The binder, a nanobody, covers a patch of helices, strand residues and loops on a SnoaL-like domain-containing protein from Actinomycetes, including part of its proline-rich tail. All structures and binding effects described here come from computation, and none has been measured.

Target sequence: MIDERSRKKLILEHSRRMNAADIDGLLELYADEVSFEDPVGSGRRTGRDALRAHFEELAAAGITEIPGEPVAGQDGVHVLVPVTATMDYLPKGPGFAERGWLTAPDAPENSRITCDYVLMMRAGAGGLIQELQMFWGGRTLPSPADPPRPPHRTGGVHGR

Starting nanobody: EVQLQASGGGFVQPGGSLRLSCAASGATFSTYRMGWFRQAPGKEREFVSAIFALSGTAHYYADSVKGRFTISRDNSKNTVYLQMNSLRAEDTATYYCAWAGPKERGRNYSYWGQGTQVTVSS

This is the structural model for those sequences.
């Protein structure tokens, strides 16, 4: 059991680490046997390896999550938060469009989407996330992307 | 500094195959997103394919090449491949690989190779 404040902190910490593209740190929040479905309807998967691949795709899309106020369940284990997120249409968008959850854009490689969803987590022993689900409340239409940056010469490594 | 070397281009008859390679050198790094682009003379550079995860399982292809081209990666060699089958004259172009650097997120690629020429002609 994790108290309400700790569960709320946990689900907000997910968004913070996701926004930082800190995939190793993000996975530290999760149990080895985590069950996840993101979004619900896409099919459940299990385990940290599958979850890592999923988070890497979101990071590659440049996801930014803006969480709202979390709600902790009275069962001692659940916490939910509404989230507004933006990311590139690729790589996740084609799967959403195929399912009819959004309209495919004319230029997938240059398009972004916005999503409003509810993130649900169930915490278990040791304070780790055992289950993760994302629920869409309706269809989200892709927004126009910013223009891609012009190509530039190689050699601008790391900027340090 | 990071340098990208694209290779494997050449002359091939319609219906033939080529495999392009893009090797990164100069630093050890991981990126989630790598892509291939092409540019024919007198045309704008166009997207061909991208790979979006270190595992290589998330990828995307432009409609014009879907079913004929396959992107893959070998992280031990810091190399991305583009297998091009059933080549057509309209695939003739200079092919460029690109890597999204550590600070680039989403839609931008920081590093570009010099390209390799693919010519499909009878």
């Amino acid at each position: 059991m994790i108290d309400e404040r700790s569960r709320k902190k946990l689900i907000l910490e997910h968004s913070r680490r996701m926004n930082a593209a800190d995939i190793d740190g993000l996975l530290e929040l999760y149990a080895d046997e985590v069950s996840f479905e993101d979004p619900v309807g896409s099919g459940r998967r299990t385990g940290r390896d599958a979850l890592r691949a999923h988070f890497e795709e979101l990071a590659a899309a440049g996801i930014t999550e803006i969480p709202g106020e979390p709600v902790a369940g009275q069962d001692g284990v659940h916490v939910l938060v509404p989230v507004t997120a933006t990311m590139d249409y690729l790589p996740k968008g084609p799967g959403f469009a195929e399912r009819g959850w959004l309209t495919a854009p004319d230029a997938p490689e240059n398009s972004r989407i916005t999503c409003d969803y509810v993130l649900m987590m169930r915490a278990g022993a040791g304070g780790l996330i055992q289950e993760l689900q994302m629920f869409w409340g309706g269809r989200t239409l892709p927004s126009p992307a910013d223009p891609p940056r012009p190509p530039h010469r190689t050699g601008g490594v790391h900027g340090r | 500094e990071v340098q990208l070397q694209a290779s494997g281009g050449g002359f091939v008859q319609p219906g033939g195959s080529l495999r392009l390679s893009c090797a990164a050198s100069g630093a050890t790094f991981s990126t989630y997103r790598m892509g291939w682009f092409r540019q024919a003379p007198g045309k704008e550079r166009e997207f061909v394919s991208a790979i979006f995860a270190l595992s290589g399982t998330a990828h995307y292809y432009a409609d014009s090449v879907k079913g004929r081209f396959t992107i893959s990666r070998d992280n031990s060699k810091n190399t991305v491949y583009l297998q091009m089958n059933s080549l057509r004259a309209e695939d003739t172009a200079t092919y460029y690989c690109a890597w999204a650097g550590p600070k680039e997120r989403g839609r931008n690629y920081s590093y570009w190779g010099q390209g390799t020429q693919v010519t499909v002609s009878s």

Residues are numbered sequentially along each chain, without an antibody numbering scheme. Changes are always in the binder, and each variant is compared with the parent sequence, the best design up to that point.

## Variant 1: positions 58 and 107

The changes are A to T at position 58 in CDR2 and R to N at position 107 in CDR3. A58 rests against target E57, while R107 forms a salt bridge with target D88 and hydrogen bonds to D88 and D146.

Predicted affinity is much higher, and this becomes the parent sequence. T58 adds a hydrogen bond to target E57 and reaches P91, while N107 switches to target N110, packing against it and making a backbone hydrogen bond. Elsewhere, binder Y32, A53 and N108 gain contacts. The new interactions apparently outweigh the lost salt bridge, though neither change can be credited alone.

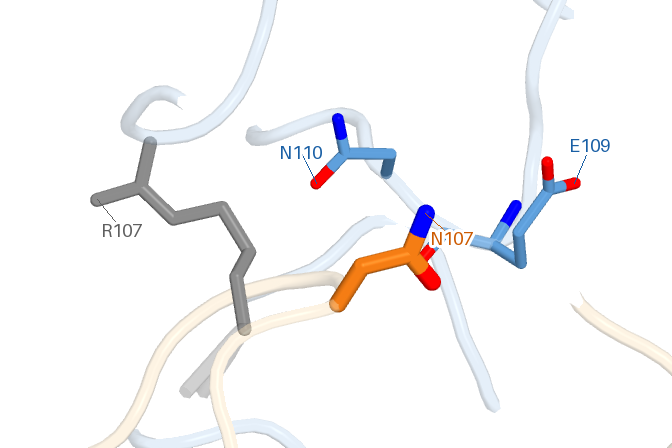
R to N at position 107 near target E109 and N110, with the old binder overlaid on the new pose (old side chain gray, new orange, target blue). The close-ups each come from a single predicted structure, whose polar contacts are dashed; only those that persist from model to model count as bonds in the text.

## Variant 2: positions 32 and 55

This variant combines Y to D at position 32 in CDR1 with S to E at position 55 in CDR2. Y32 lies against target I23, E56, A59 and A60, and S55 hydrogen bonds to E56.

The pair is predicted to weaken binding greatly. The pose shifts, D32 has no stable contact, and E55 only grazes target A53. Lost packing and repulsion from the acidic target E56 and E57 are both plausible causes.

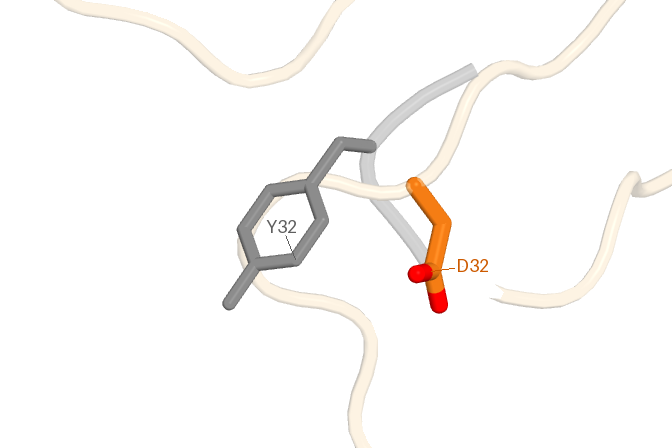
Y to D at position 32, with the old binder overlaid on the new pose and no target residue near enough to draw.

## Variant 3: position 111

In CDR3, the change is Y to I at position 111, where the tyrosine packs against target G156.

Predicted affinity is lower. I111 makes no lasting contact, and the binder moves, costing its Y32 much of its packing. A branched side chain may be a poor substitute for a flat ring against glycine.

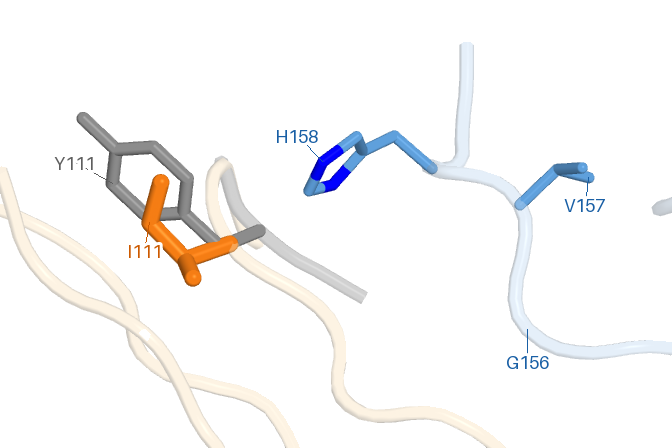
Y to I at position 111, beside target G156, V157 and H158.

## Variant 4: position 111

Y to Q at position 111 replaces the ring on target G156 with a flexible amide.

This is predicted to weaken binding. Q111 finds no steady partner, and the shifted CDR2 loses contacts with target E56. Polarity and reach do not seem to replace the ring.

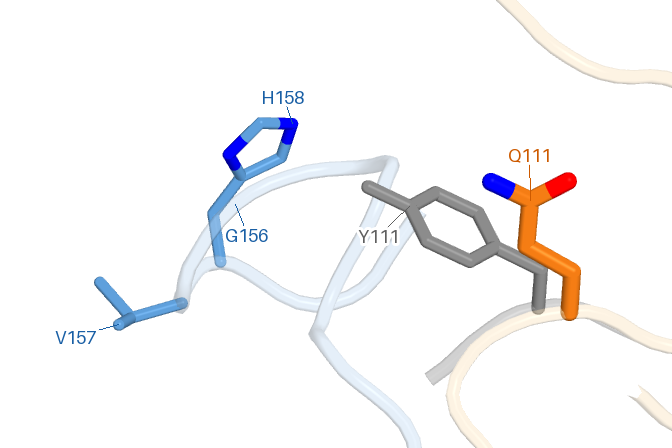
Y to Q at position 111, beside target G156, V157 and H158.

## Variant 5: positions 32 and 106

Y to L at position 32 comes with G to A at position 106 in CDR3. Y32 spans target I23, E56, A59 and A60, and the G106 backbone hydrogen bonds to target D88.

The result is lower predicted affinity. L32 keeps those partners except I23, while A106 retains its bond and touches target N110. The pose shifts, and binder N107 and N108 each lose a hydrogen bond. Either reduced packing or a disturbed CDR3 could be responsible.

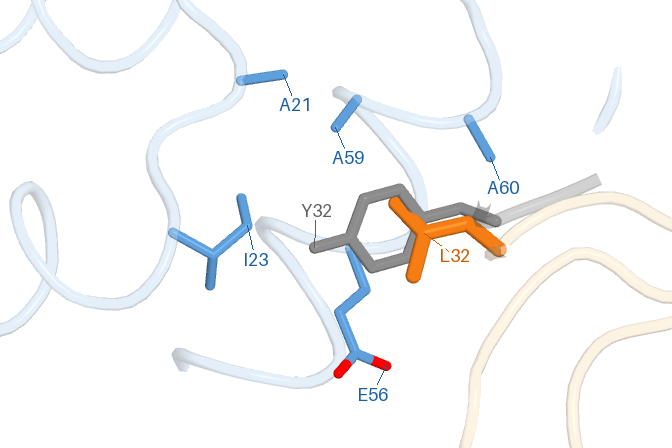
Y to L at position 32, with target A21, I23, E56, A59 and A60.

## Variant 6: position 58

T to N at position 58 alters a residue that hydrogen bonds to target E57 and packs against E57 and P91.

Binding is predicted to weaken. N58 keeps the hydrogen bond and the P91 contact but stops packing on E57, and binder Y32 loses some packing. Threonine's branched shape probably matters alongside its hydroxyl.

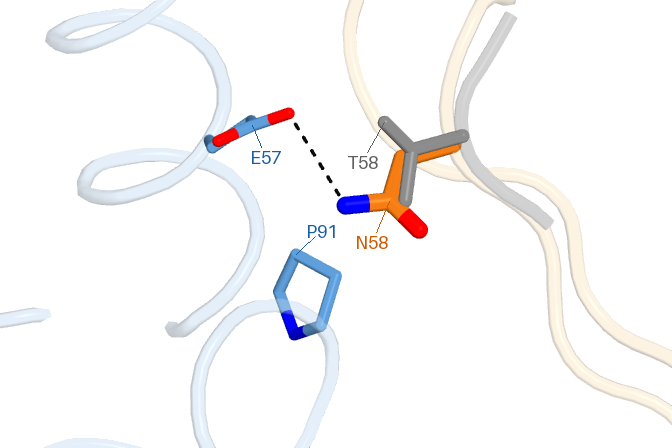
T to N at position 58, with target E57 and P91.

## Variant 7: position 104

The change is E to M at position 104, a CDR3 residue salt-bridged to target R149.

Predicted affinity is far lower. No reliable binding pose emerges, plausibly because neutral methionine cannot pair with the arginine's charge.

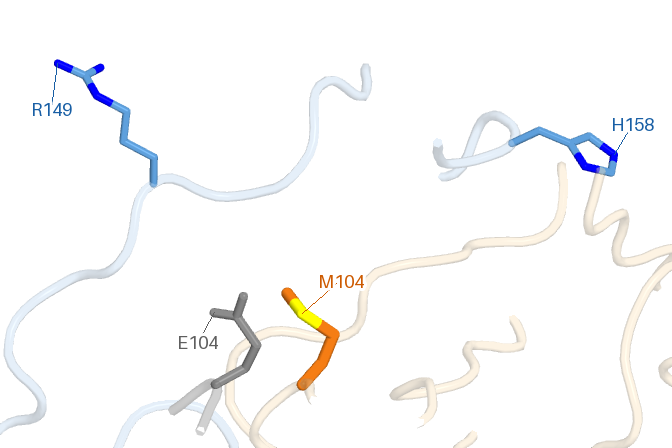
E to M at position 104, near target R149 and H158.

## Variant 8: positions 102 and 111

Here P to R at position 102 in CDR3 joins Y to S at position 111. P102 only brushes target A21, A59 and G62, and Y111 rests on target G156.

Together they are predicted to weaken binding. In a shifted pose, R102 bonds to the backbone of target A20 and packs against A21, but S111 has no stable contact. Losing the tyrosine may be the cause, although the arginine's effect is not isolated.

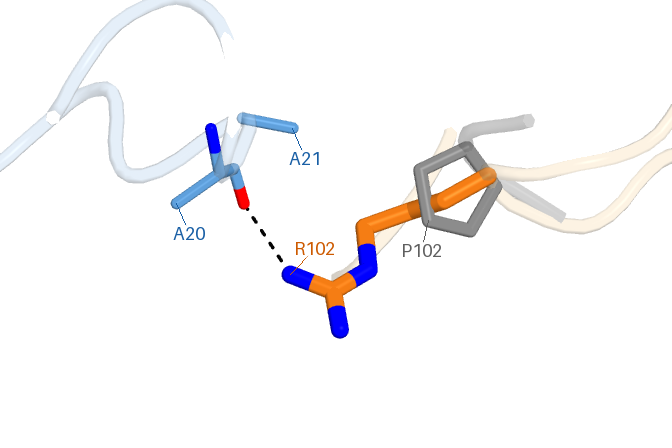
P to R at position 102, with target A20 and A21.

## Variant 9: positions 33 and 103

The changes are R to Y at position 33 in CDR1 and K to T at position 103 in CDR3. R33 pairs with target D88, while K103 hydrogen bonds to target T64 and the backbone of N19 and I63.

Predicted affinity is much lower, and the binder cannot be placed with confidence. Both changes remove a long, positively charged hydrogen bond donor, so either could be costly.

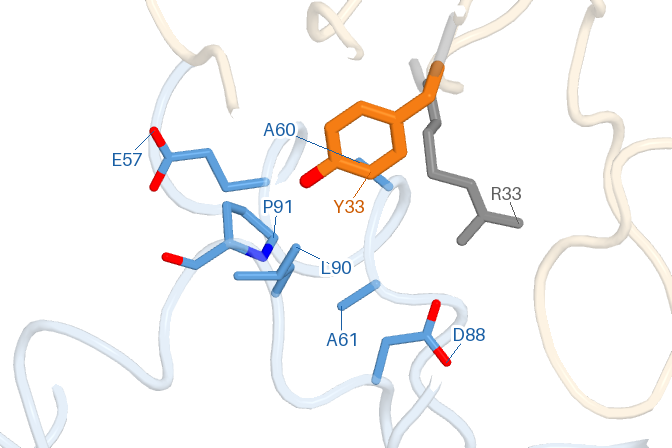
R to Y at position 33, overlaid on the parent's pose, near target A60, D88 and L90.

## Variant 10: position 111

Y to H at position 111 offers target G156 a smaller, more polar ring.

The variant has lower predicted affinity. H111 holds no steady contact, the pose shifts, and binder E104 loses its salt bridge to target R149. With isoleucine and glutamine also falling short, tyrosine's broad ring seems to help seat the binder.

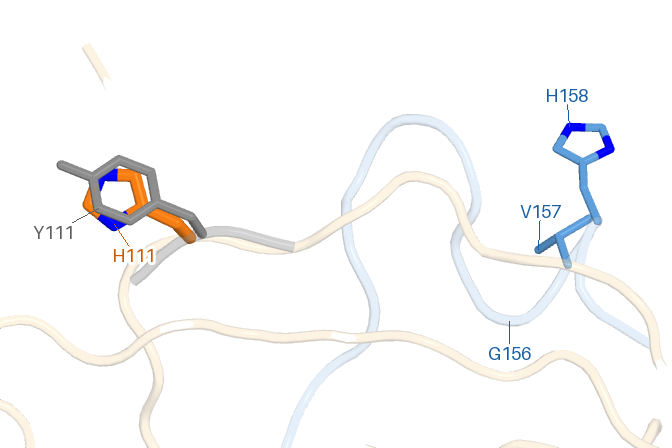
Y to H at position 111, beside target G156, V157 and H158.

## Variant 11: positions 102 and 106

P to S at position 102 accompanies G to W at position 106. P102 touches the target only lightly, and G106 bonds through its backbone to target D88.

These changes are predicted to weaken binding sharply, leaving no dependable pose. Tryptophan may be too bulky here, or losing proline may loosen the loop.

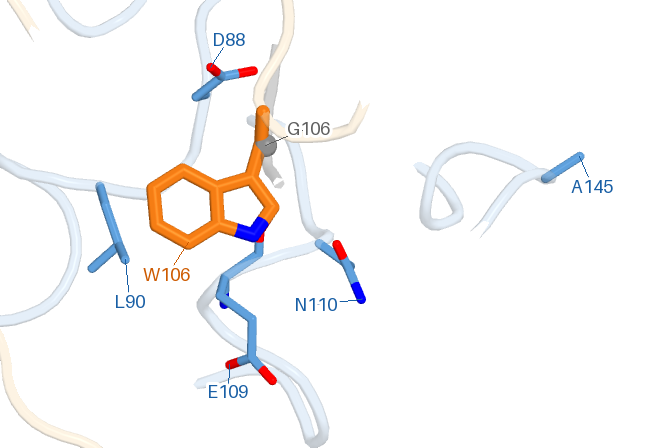
G to W at position 106, near target D88, L90, E109 and N110.

## Variant 12: position 54

In CDR2, L to I at position 54 alters a residue whose backbone hydrogen bonds to target E56.

Predicted affinity is essentially unchanged, and the parent sequence stays. I54 keeps the bond, which probably explains why a similar side chain is tolerated.

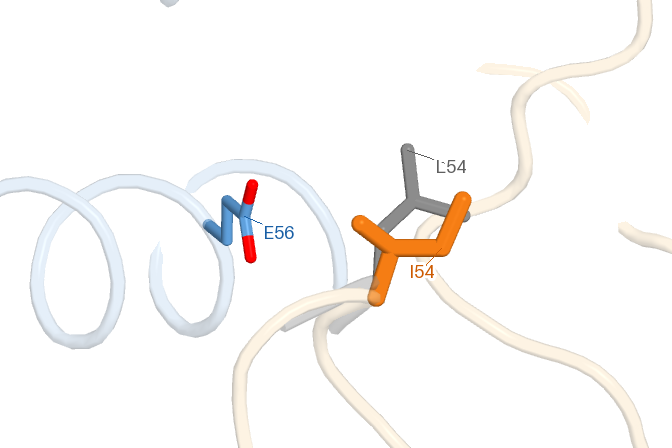
L to I at position 54, beside target E56.

## Variant 13: positions 54 and 56

This variant makes L to D at position 54 and G to R at position 56, both in CDR2. L54 bonds to target E56, whereas binder G56 has no regular partner.

Binding is predicted to weaken greatly, and no convincing pose is found. Aspartate may repel the nearby target glutamates, or the loop may need glycine's flexibility.

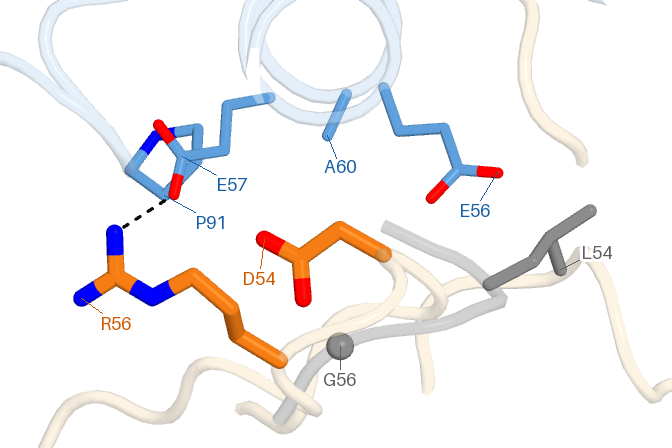
L to D at position 54 and G to R at position 56, with target E56, E57, A60 and P91.

## Variant 14: positions 107 and 110

N to H at position 107 is paired with S to T at position 110 in CDR3. N107 packs against and bonds to target N110, while binder S110 skims target H152.

Predicted affinity is far lower. H107 contacts target E109 and N110, and T110 grazes target R149. The pose shifts, however, and binder N108 loses interactions with target P147, P148 and R149, which may explain the decline.

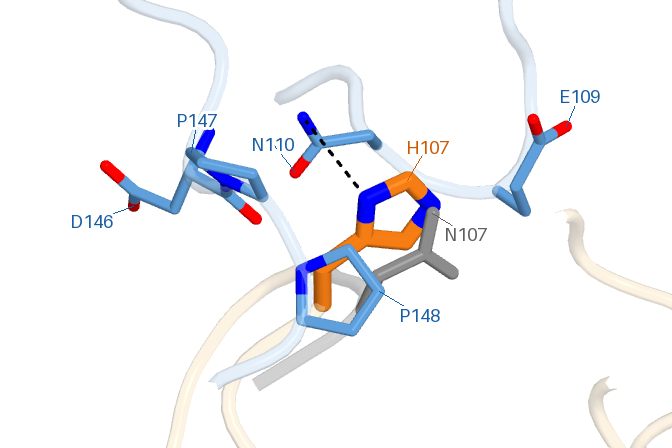
N to H at position 107, with target E109, N110 and D146 to P148.

## Variant 15: positions 52 and 109

The changes are F to Y at position 52 in CDR2 and Y to P at position 109 in CDR3. F52 nestles against target A60, L90 and P91, while Y109 has no consistent contact.

The combination is predicted to weaken binding severely, and the pose is uncertain. A hydroxyl may suit the nonpolar patch poorly, or proline may distort CDR3.

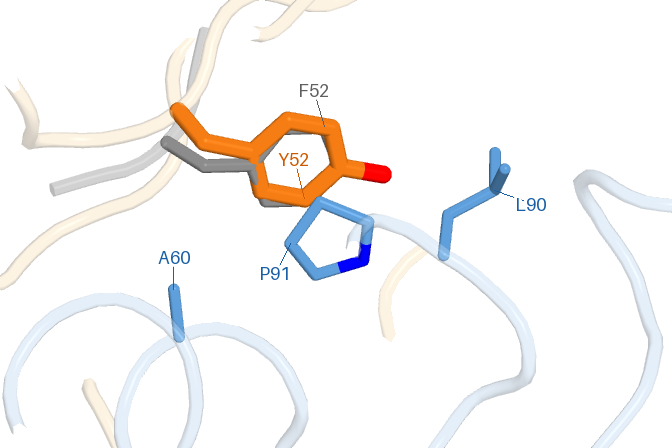
F to Y at position 52, with target A60, L90 and P91.

## Variant 16: position 103

K to V at position 103 replaces the lysine that hydrogen bonds to target N19, I63 and T64.

Much lower predicted affinity follows. V103 makes no stable contact, and the binder shifts. Valine, like threonine earlier, probably lacks the reach and charge to serve those partners.

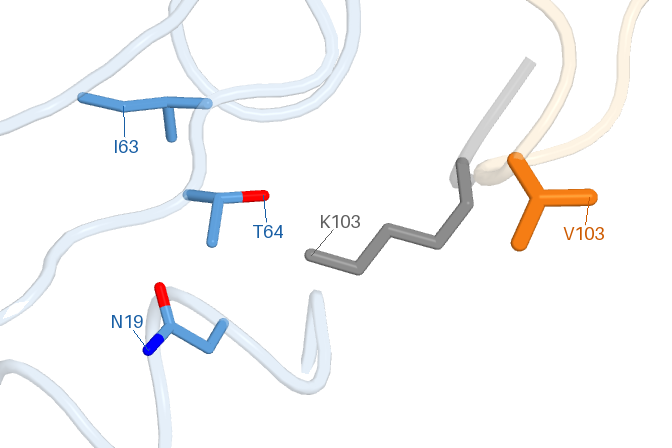
K to V at position 103, with target N19, I63 and T64.

## Variant 17: position 104

E to Y at position 104 puts an aromatic ring in place of the acid paired with target R149.

This is predicted to weaken binding substantially. In a shifted pose, Y104 packs against target A60, A61 and G62 and bonds to D88. These contacts apparently cannot replace the salt bridge, which methionine also could not provide.

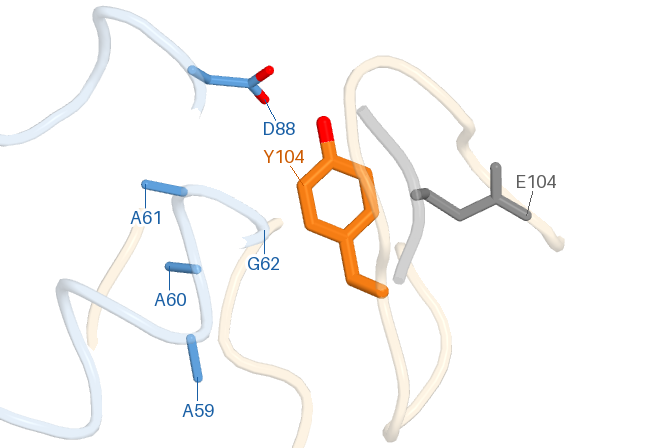
E to Y at position 104, with the old binder overlaid on the new pose, near target A59 to G62 and D88.

## Variant 18: position 53

A to G at position 53 in CDR2 removes a methyl group from a residue packed against target E56.

Predicted affinity is higher, and the change is kept. G53 only brushes target E56 and A60, so the contacts do not explain the gain. Glycine may let the loop settle more comfortably.

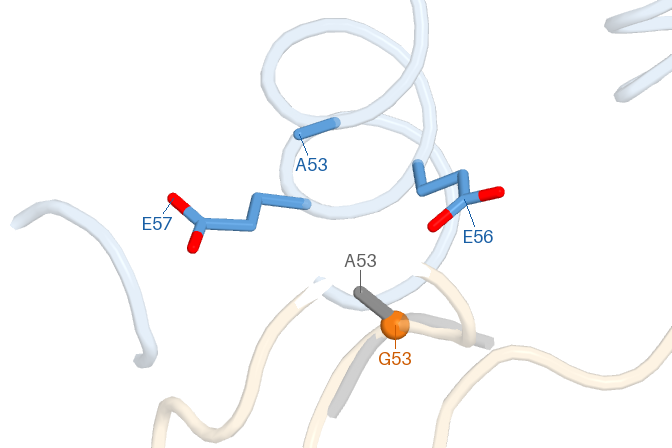
A to G at position 53, with target A53, E56 and E57.

## What the target wants

Variant 18 is the best design, with far higher predicted affinity than the start. It carries A to G at position 53, A to T at position 58 and R to N at position 107.

Final nanobody: EVQLQASGGGFVQPGGSLRLSCAASGATFSTYRMGWFRQAPGKEREFVSAIFGLSGTTHYYADSVKGRFTISRDNSKNTVYLQMNSLRAEDTATYYCAWAGPKERGNNYSYWGQGTQVTVSS

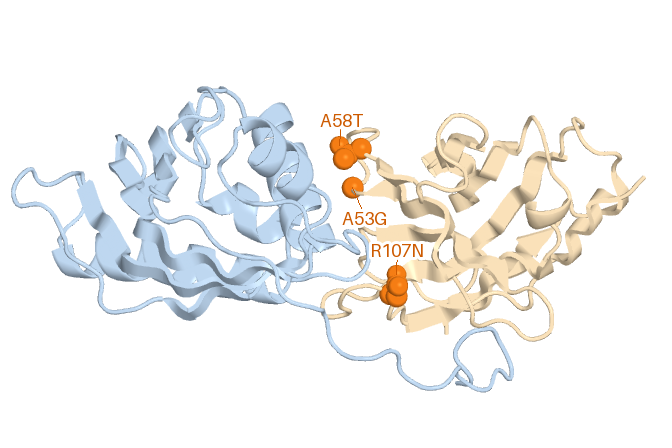
The final complex, with the target pale blue, the binder pale orange and the changed side chains as orange spheres.

Single changes give the clearest guidance. The predictions favor lysine at binder position 103 for target N19, I63 and T64, glutamate at 104 for R149, and tyrosine at 111. Along the target helix bearing E56 and E57, they favor glycine at binder position 53, leucine or isoleucine at 54, and threonine at 58.

Paired changes suggest, less firmly, keeping binder Y32 and F52 for nonpolar packing, R33 and G106 for target D88, S55 for target E56, and N107 for target N110. Binder N108 also contributes hydrogen bonds to the target's tail.

The predictions discourage neutralizing position 103 or 104 and shrinking position 111, and more tentatively, placing acids near target E56 or bulk at binder position 106. New contacts at a changed residue are a poor guide when the pose shifts and established ones are lost.